User: Which surface does this nanobody cover on its target, a DUF3168 domain-containing protein from Bacillota?

Target: MNVRERLIAALAPMGLEVRLQGSIAENEPLPESFLTYFIVDSPDGNSYEDGPLVSYIRIQLVLYSTKMSFLNSLPQQIFVACRNAGFIRDSRGRDLGYEGDHYGWSMNFITTERNF

Starting nanobody: QVQLQESGGGLVQPGGSLRLSCAASGDISSIKIRGWYRQSPGKQRELVATISNDGTTEHVYSVKGRFTISRENAKNAWYLQMNSLKPEDTGVYYCHAMKGWIKSSWGQGTQVTVSS

Predicted complex (target, then binder):
Amino acid sequence: MNVRERLIAALAPMGLEVRLQGSIAENEPLPESFLTYFIVDSPDGNSYEDGPLVSYIRIQLVLYSTKMSFLNSLPQQIFVACRNAGFIRDSRGRDLGYEGDHYGWSMNFITTERNF
Amino acid sequence: QVQLQESGGGLVQPGGSLRLSCAASGDISSIKIRGWYRQSPGKQRELVATISNDGTTEHVYSVKGRFTISRENAKNAWYLQMNSLKPEDTGVYYCHAMKGWIKSSWGQGTQVTVSS
């Protein structure tokens, strides 16, 4: 299971729509609450051949919601689900403020992927 | 609304180079982040590189040192210089503009094929 599939599976119990960052069109209606993800490879910590043995993968996950009660409760649940799926918190969450009616809260993670 | 048009794709041998261009029109002042994504057959669309309004660039690990995103404000355009191309770089390349943190616009895509 690749990193994207593992992340989506970890988040499935939350019951929220999960979208790739930037995939939402200008005229697309937004759910009340949803997640976006952004996956960026990082330089590996071990490379002595024609490529890395593992890739360190950085993930930015953002919870968007119009309901402040969800913003107070869901980040911890998301953190636990991601940790249990092998995603290590890279930093504390960060306030992104409002875009329209939605408030954004980012959560950053690191994981690894074997290159075979 | 923002309209995006890619150009510069094509067929190239491994080790070769291509330069992709994205021309933007419409509500250009609303754009906060400009970027390039790609989609290989049977895979999800993935980030390649971004450039922020302040000129800060980000590149995914798999293209670092080979691809360079750049911007030309006077022409409302940004570019992806792709050097040392590999067969795994084959895919449809999309230019992308974020107007905020949620909503974005996409180009139509331009095919890049790296094959001997």

Expert: It covers the target loop from Gln21 to Leu30 and strand residues including Phe34, Phe38, Tyr64 and Glu99, mostly through its CDR3 loop. Numbering is sequential along each chain, not an antibody scheme. All structures and outcomes here come from comparing predicted interfaces, not from measurement.

User: The first trial makes Ile102→Trp and Ser105→Asp in the nanobody. What happens?

Expert: Ile102 nestles among target Ile24, Leu30, Phe34, Tyr64 and Glu99, while Ser105 grazes target Glu26. The pair scores below the parent sequence, meaning the best design so far. No reliable pose emerges. Tryptophan may overfill the pocket, or target Glu26 may repel aspartate.

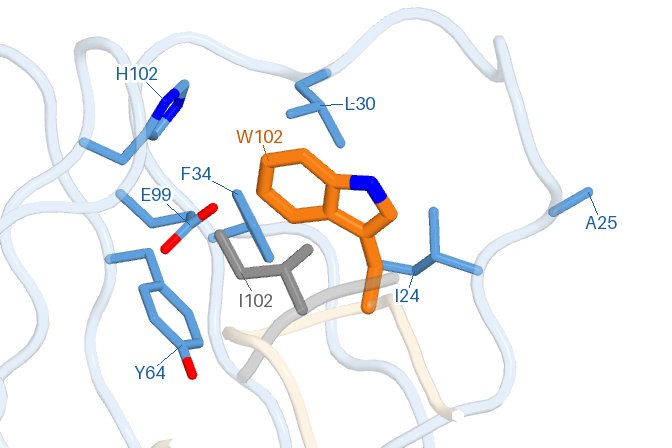
Ile102→Trp near target Ile24, Phe34 and Tyr64, with the old side chain gray, the new orange and target residues blue. In every panel, a dashed line is a polar contact in that particular model; only those that persist from model to model count as bonds in the text.

User: What about Lys103→Arg with Ser104→Gly?

Expert: Lys103 lies against target Ile24, Glu26 and Leu30 and hydrogen-bonds to that loop's backbone; Ser104 bonds to target Gly22 and Ile24. The modelled interface improves greatly, and both mutations are kept. Arginine retains lysine's contacts, while glycine pairs backbone to backbone with both Gly22 and Ile24. Removing the side chain may let the loops fit closer, though neither mutation is tested alone.

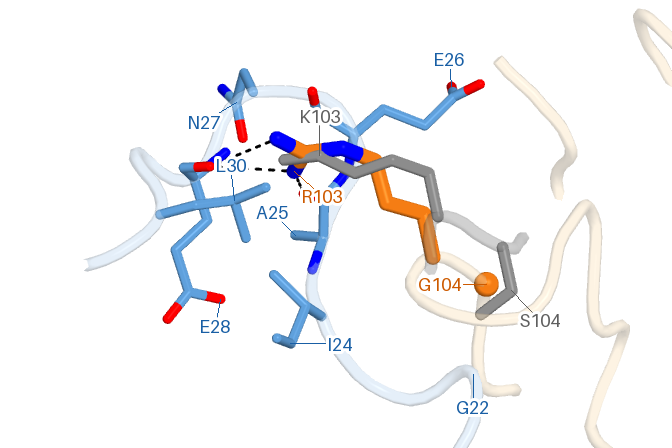
Lys103→Arg and Ser104→Gly beside target Gly22, Ile24 and Glu26.

User: And Thr50→Asn with His96→Thr?

Expert: Thr50 has no stable partner, and His96 bonds to the target's Gly22 backbone. The result scores level with the parent sequence, which stays. Neither new residue makes lasting contact, but nanobody Trp106 picks up a bond to Gly22, perhaps compensating.

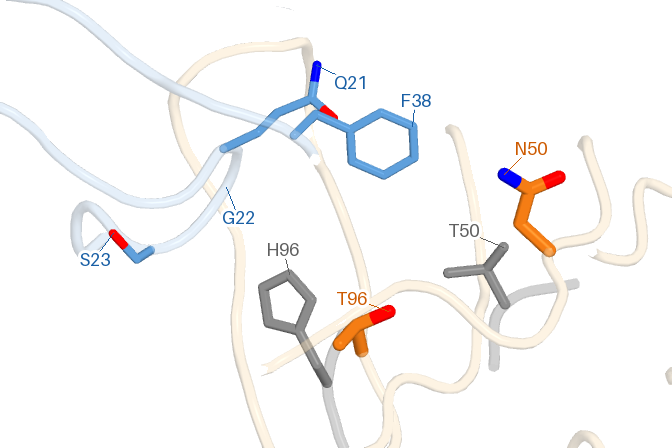
His96→Thr and Thr50→Asn with target Gly22 and Phe38.

User: How do Gly100→Ser and Ile102→Pro fare?

Expert: Gly100 skims target Gly22 and Glu99; Ile102 fills its pocket and uses its backbone to bond with target Ser23, Ile24 and Glu99. This is predicted to be very damaging, leaving no dependable pose. Proline lacks an amide hydrogen and constrains the chain, which probably disrupts that bonding.

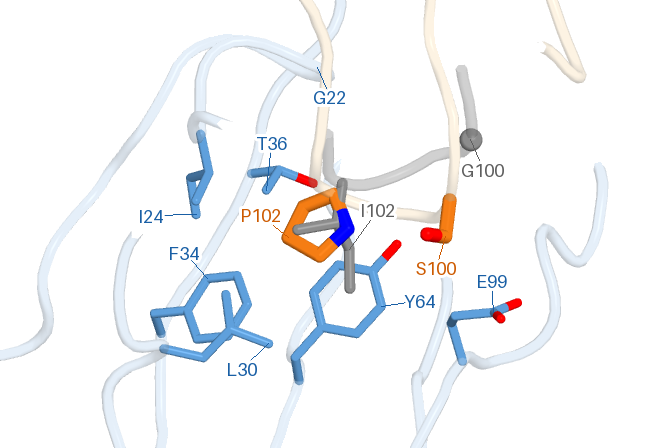
Ile102→Pro and Gly100→Ser near target Ile24, Phe34 and Glu99.

User: What follows from Gly100→Asn and Trp101→Arg?

Expert: Gly100 makes little contact, while Trp101 rests on target Gln21 and bonds through its backbone to target Gly22 and Glu99. The design is predicted to bind better and becomes the parent sequence. Asn100 hydrogen-bonds to Glu99, and Arg101 keeps the Gly22 bond. A donor and a positive charge plausibly suit this acidic spot.

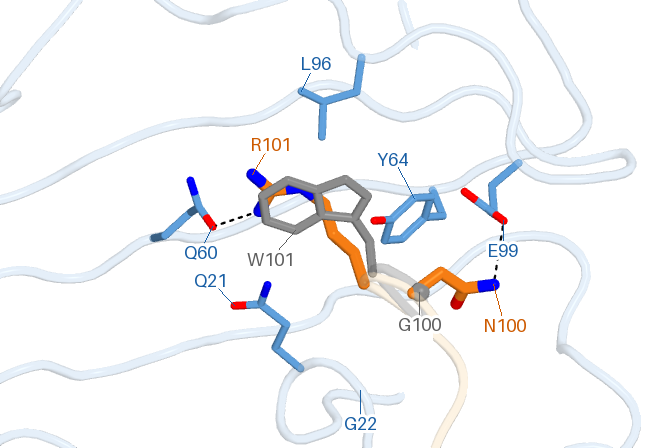
Trp101→Arg and Gly100→Asn by target Gln21, Leu96 and Glu99.

User: And Asn100→Gly with Arg101→Phe?

Expert: The outgoing residues hold those bonds to target Glu99 and Gly22. The modelled interface deteriorates. Phe101 touches target Gln21 and Leu96, and its backbone bonds to Glu99, but that apparently cannot replace the asparagine's bond, the arginine's charge, or both.

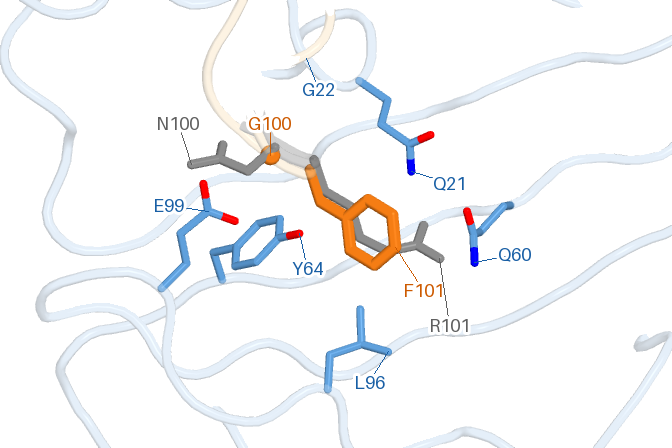
Arg101→Phe and Asn100→Gly by target Gln21, Leu96 and Glu99.

User: What do Ile102→Val and Gly104→Tyr do?

Expert: Ile102 occupies the hydrophobic pocket, and Gly104 pairs with target Gly22 and Ile24. This trial scores far below the parent sequence, and the nanobody cannot be placed with confidence. Tyrosine probably crowds the paired backbones, while valine may underfill the pocket.

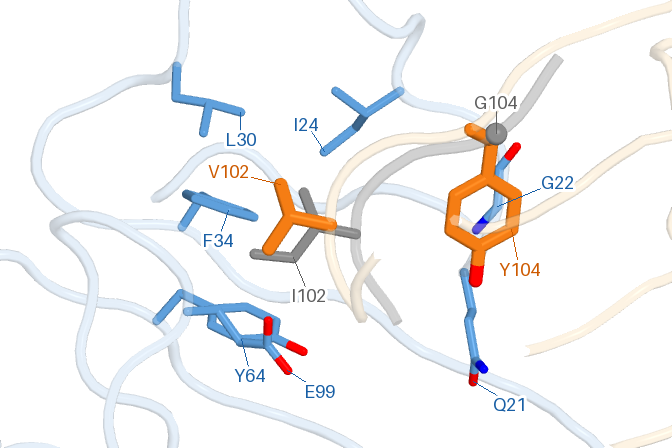
Ile102→Val and Gly104→Tyr near target Gly22, Ile24 and Phe34.

User: How about Glu58→Leu with Asn100→Ser?

Expert: Glu58, in CDR2, has no consistent contact; Asn100 bonds to target Glu99. The combination is computed to be favorable and is carried forward. Serine preserves the bond, and Leu58 reaches target Val40, so added hydrophobic contact may contribute.

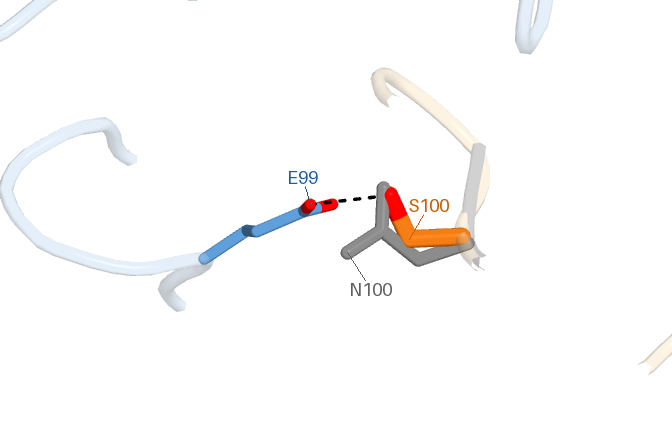
Asn100→Ser beside target Glu99.

User: What of Leu58→Ile, His96→Ile and Lys99→Arg?

Expert: Leu58 touches target Val40, His96 bonds to target Gly22, and Lys99 forms a salt bridge with target Glu26. Predicted binding is much worse. The Val40 contact and salt bridge survive, while Ile96 meets target Ser23 and loses the Gly22 bond. Threonine lost it too without evident cost, so these contacts do not fully explain the drop.

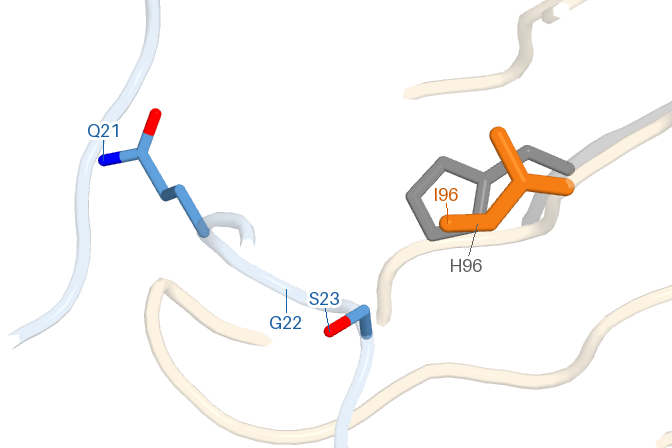
His96→Ile beside target Gln21, Gly22 and Ser23.

User: And Thr50→Gln, His59→Tyr and Lys99→Leu?

Expert: Of these, only Lys99 steadily engages the target, at Glu26. The modelled interface improves, and all three enter the parent sequence. Leu99 lies against Glu26 without a salt bridge, while Gln50 and Tyr59 brush target Phe38 and Asp41, respectively. Nanobody Leu58 now reaches Phe38, and nanobody Val2 bonds to Glu26, so the benefit may be indirect.

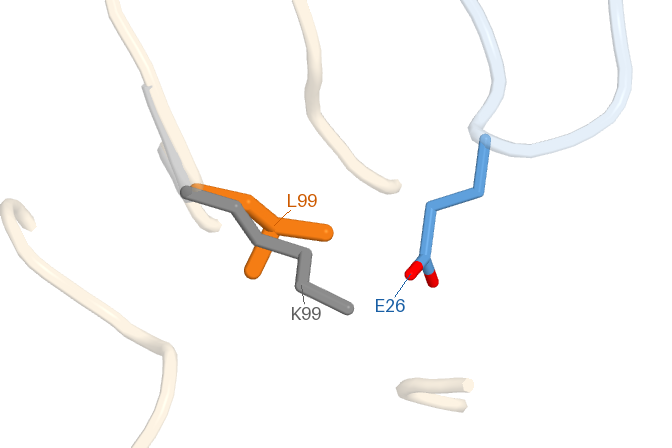
Lys99→Leu beside target Glu26.

User: What happens with Tyr59→Phe and Ser100→Leu?

Expert: Tyr59 lightly touches target Asp41, and Ser100 bonds to target Glu99. The pair is computed to be unfavorable. Phe59 loses contact, and Leu100 leans on Glu99 without a side-chain bond. Losing either hydroxyl could be responsible, despite new backbone bonds to Glu99.

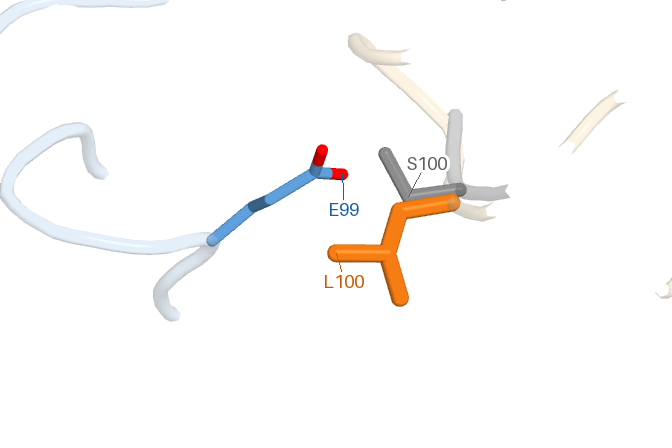
Ser100→Leu beside target Glu99.

User: And Ser100→Val with Ile102→Met?

Expert: Ser100 bonds to target Glu99; Ile102 sits in the pocket and pairs with target Ser23 and Ile24. This design is predicted to bind worse. Valine touches Glu99 without bonding, and methionine gives up the Ser23 bond and the packing against Ile24. Either the missing donor or the altered pocket fit may matter.

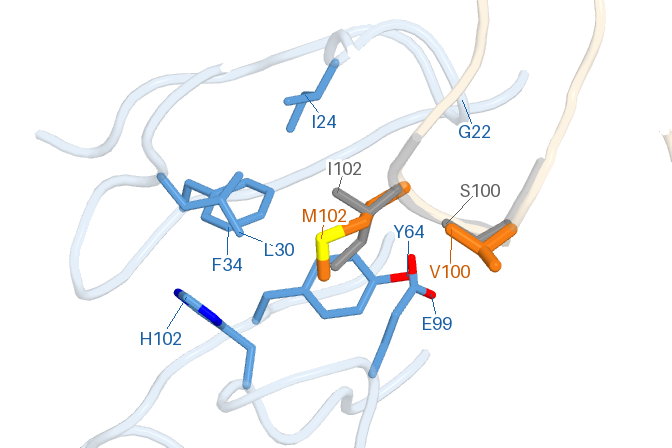
Ile102→Met and Ser100→Val near target Ile24, Phe34 and Glu99.

User: What about Leu99→Lys, Arg101→Trp and Gly104→Ser?

Expert: Leu99 touches target Glu26, Arg101 meets target Leu96, and the backbones of Arg101 and Gly104 pair with target Gly22. The modelled interface deteriorates sharply. The salt bridge returns and Trp101 contacts target Gln21, but both backbone pairings with Gly22 vanish. Serine's side-chain bond to Gly22 seems a poor substitute.

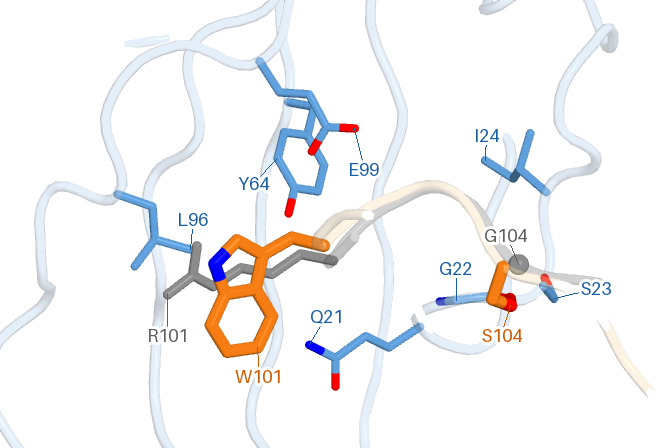
Gly104→Ser and Arg101→Trp near target Gln21, Gly22 and Ile24.

User: How does Leu99→Lys fare alongside Ser52→Asn?

Expert: Leu99 rests on target Glu26, and Ser52 has no regular partner. The pair is predicted to be tolerated but brings no gain, so the parent sequence stands. Lys99 restores the salt bridge, nanobody Val2 loses its Glu26 bond, and Asn52 stays unengaged. This looks like an even trade, suggesting that the previous trial's loss arises at positions 101 or 104.

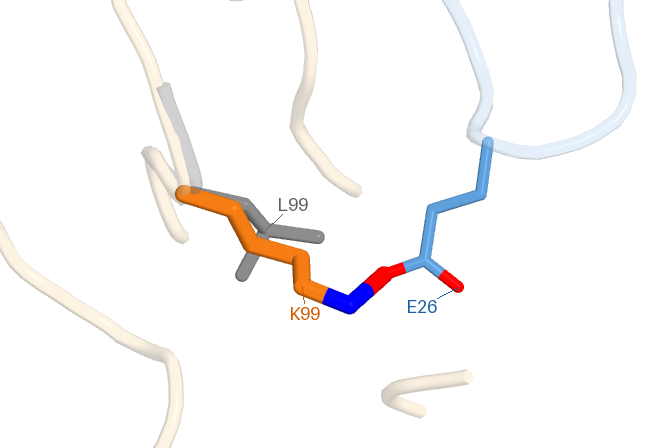
Leu99→Lys beside target Glu26.

User: What do Arg103→Leu and Gly104→Trp do?

Expert: Arg103 bonds to the target backbone at Ala25 and Glu28, and Gly104 at Gly22 and Ile24. The mutations are computed to be strongly unfavorable, with no trustworthy pose. Leucine cannot donate arginine's bonds, and tryptophan likely has no room.

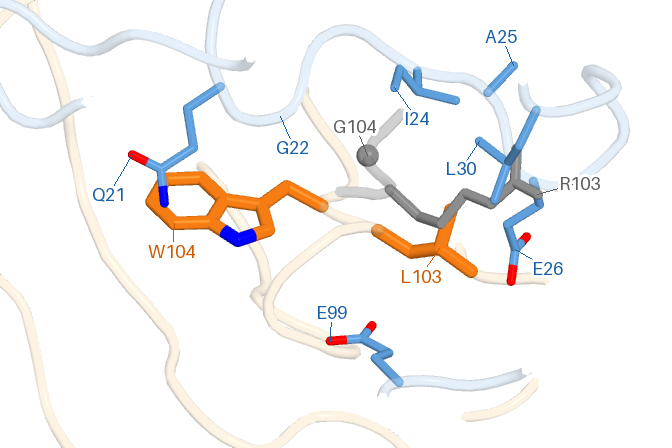
Arg103→Leu and Gly104→Trp near target Gly22, Ile24 and Ala25.

User: And Gln50→Phe with Ser100→Gly?

Expert: Gln50 just reaches target Phe38, and Ser100 bonds to target Glu99. The design scores far below the parent sequence. Phe50 settles against Phe38, but nanobody Leu58 loses that contact, and glycine drops the Glu99 bond. Both losses may contribute.

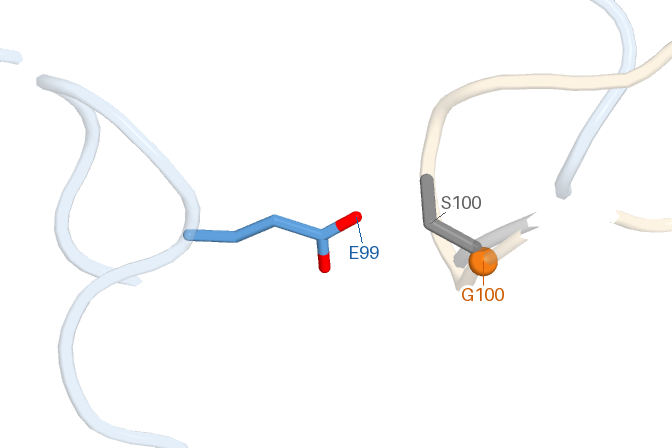
Ser100→Gly beside target Glu99.

User: Which design comes out best overall?

Expert: The one carrying Thr50→Gln, Glu58→Leu, His59→Tyr, Lys99→Leu, Gly100→Ser, Trp101→Arg, Lys103→Arg and Ser104→Gly. It scores far above the start, with a confidently predicted interface.

Final nanobody: QVQLQESGGGLVQPGGSLRLSCAASGDISSIKIRGWYRQSPGKQRELVAQISNDGTTLYVYSVKGRFTISRENAKNAWYLQMNSLKPEDTGVYYCHAMLSRIRGSWGQGTQVTVSS

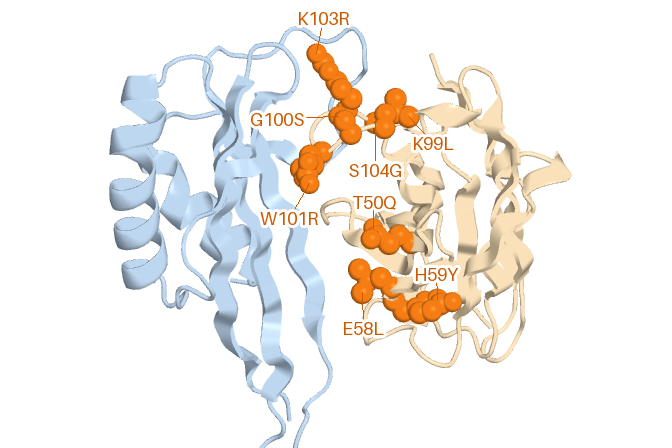
The final complex, with the target pale blue, the nanobody pale orange and side chains that differ from the start as orange spheres.

User: So what does this target want from a binder?

Expert: The predictions favor a CDR3 that pairs closely with the target backbone from Gly22 to Ile24, although mutations always come in groups, so individual roles are inferred. On the nanobody, that means glycine at 104, isoleucine at 102 for the hydrophobic pocket, and a long basic residue such as arginine at 103 for the target loop's carbonyls.

They also favor a small hydrogen-bond donor at 100, serine or asparagine, facing target Glu99, with arginine at 101. Leucine at 58 covers target Phe38 and Val40, while position 99 accepts leucine or lysine. They disfavor designs that put bulk at 104, replace Ile102, or remove the donor at 100.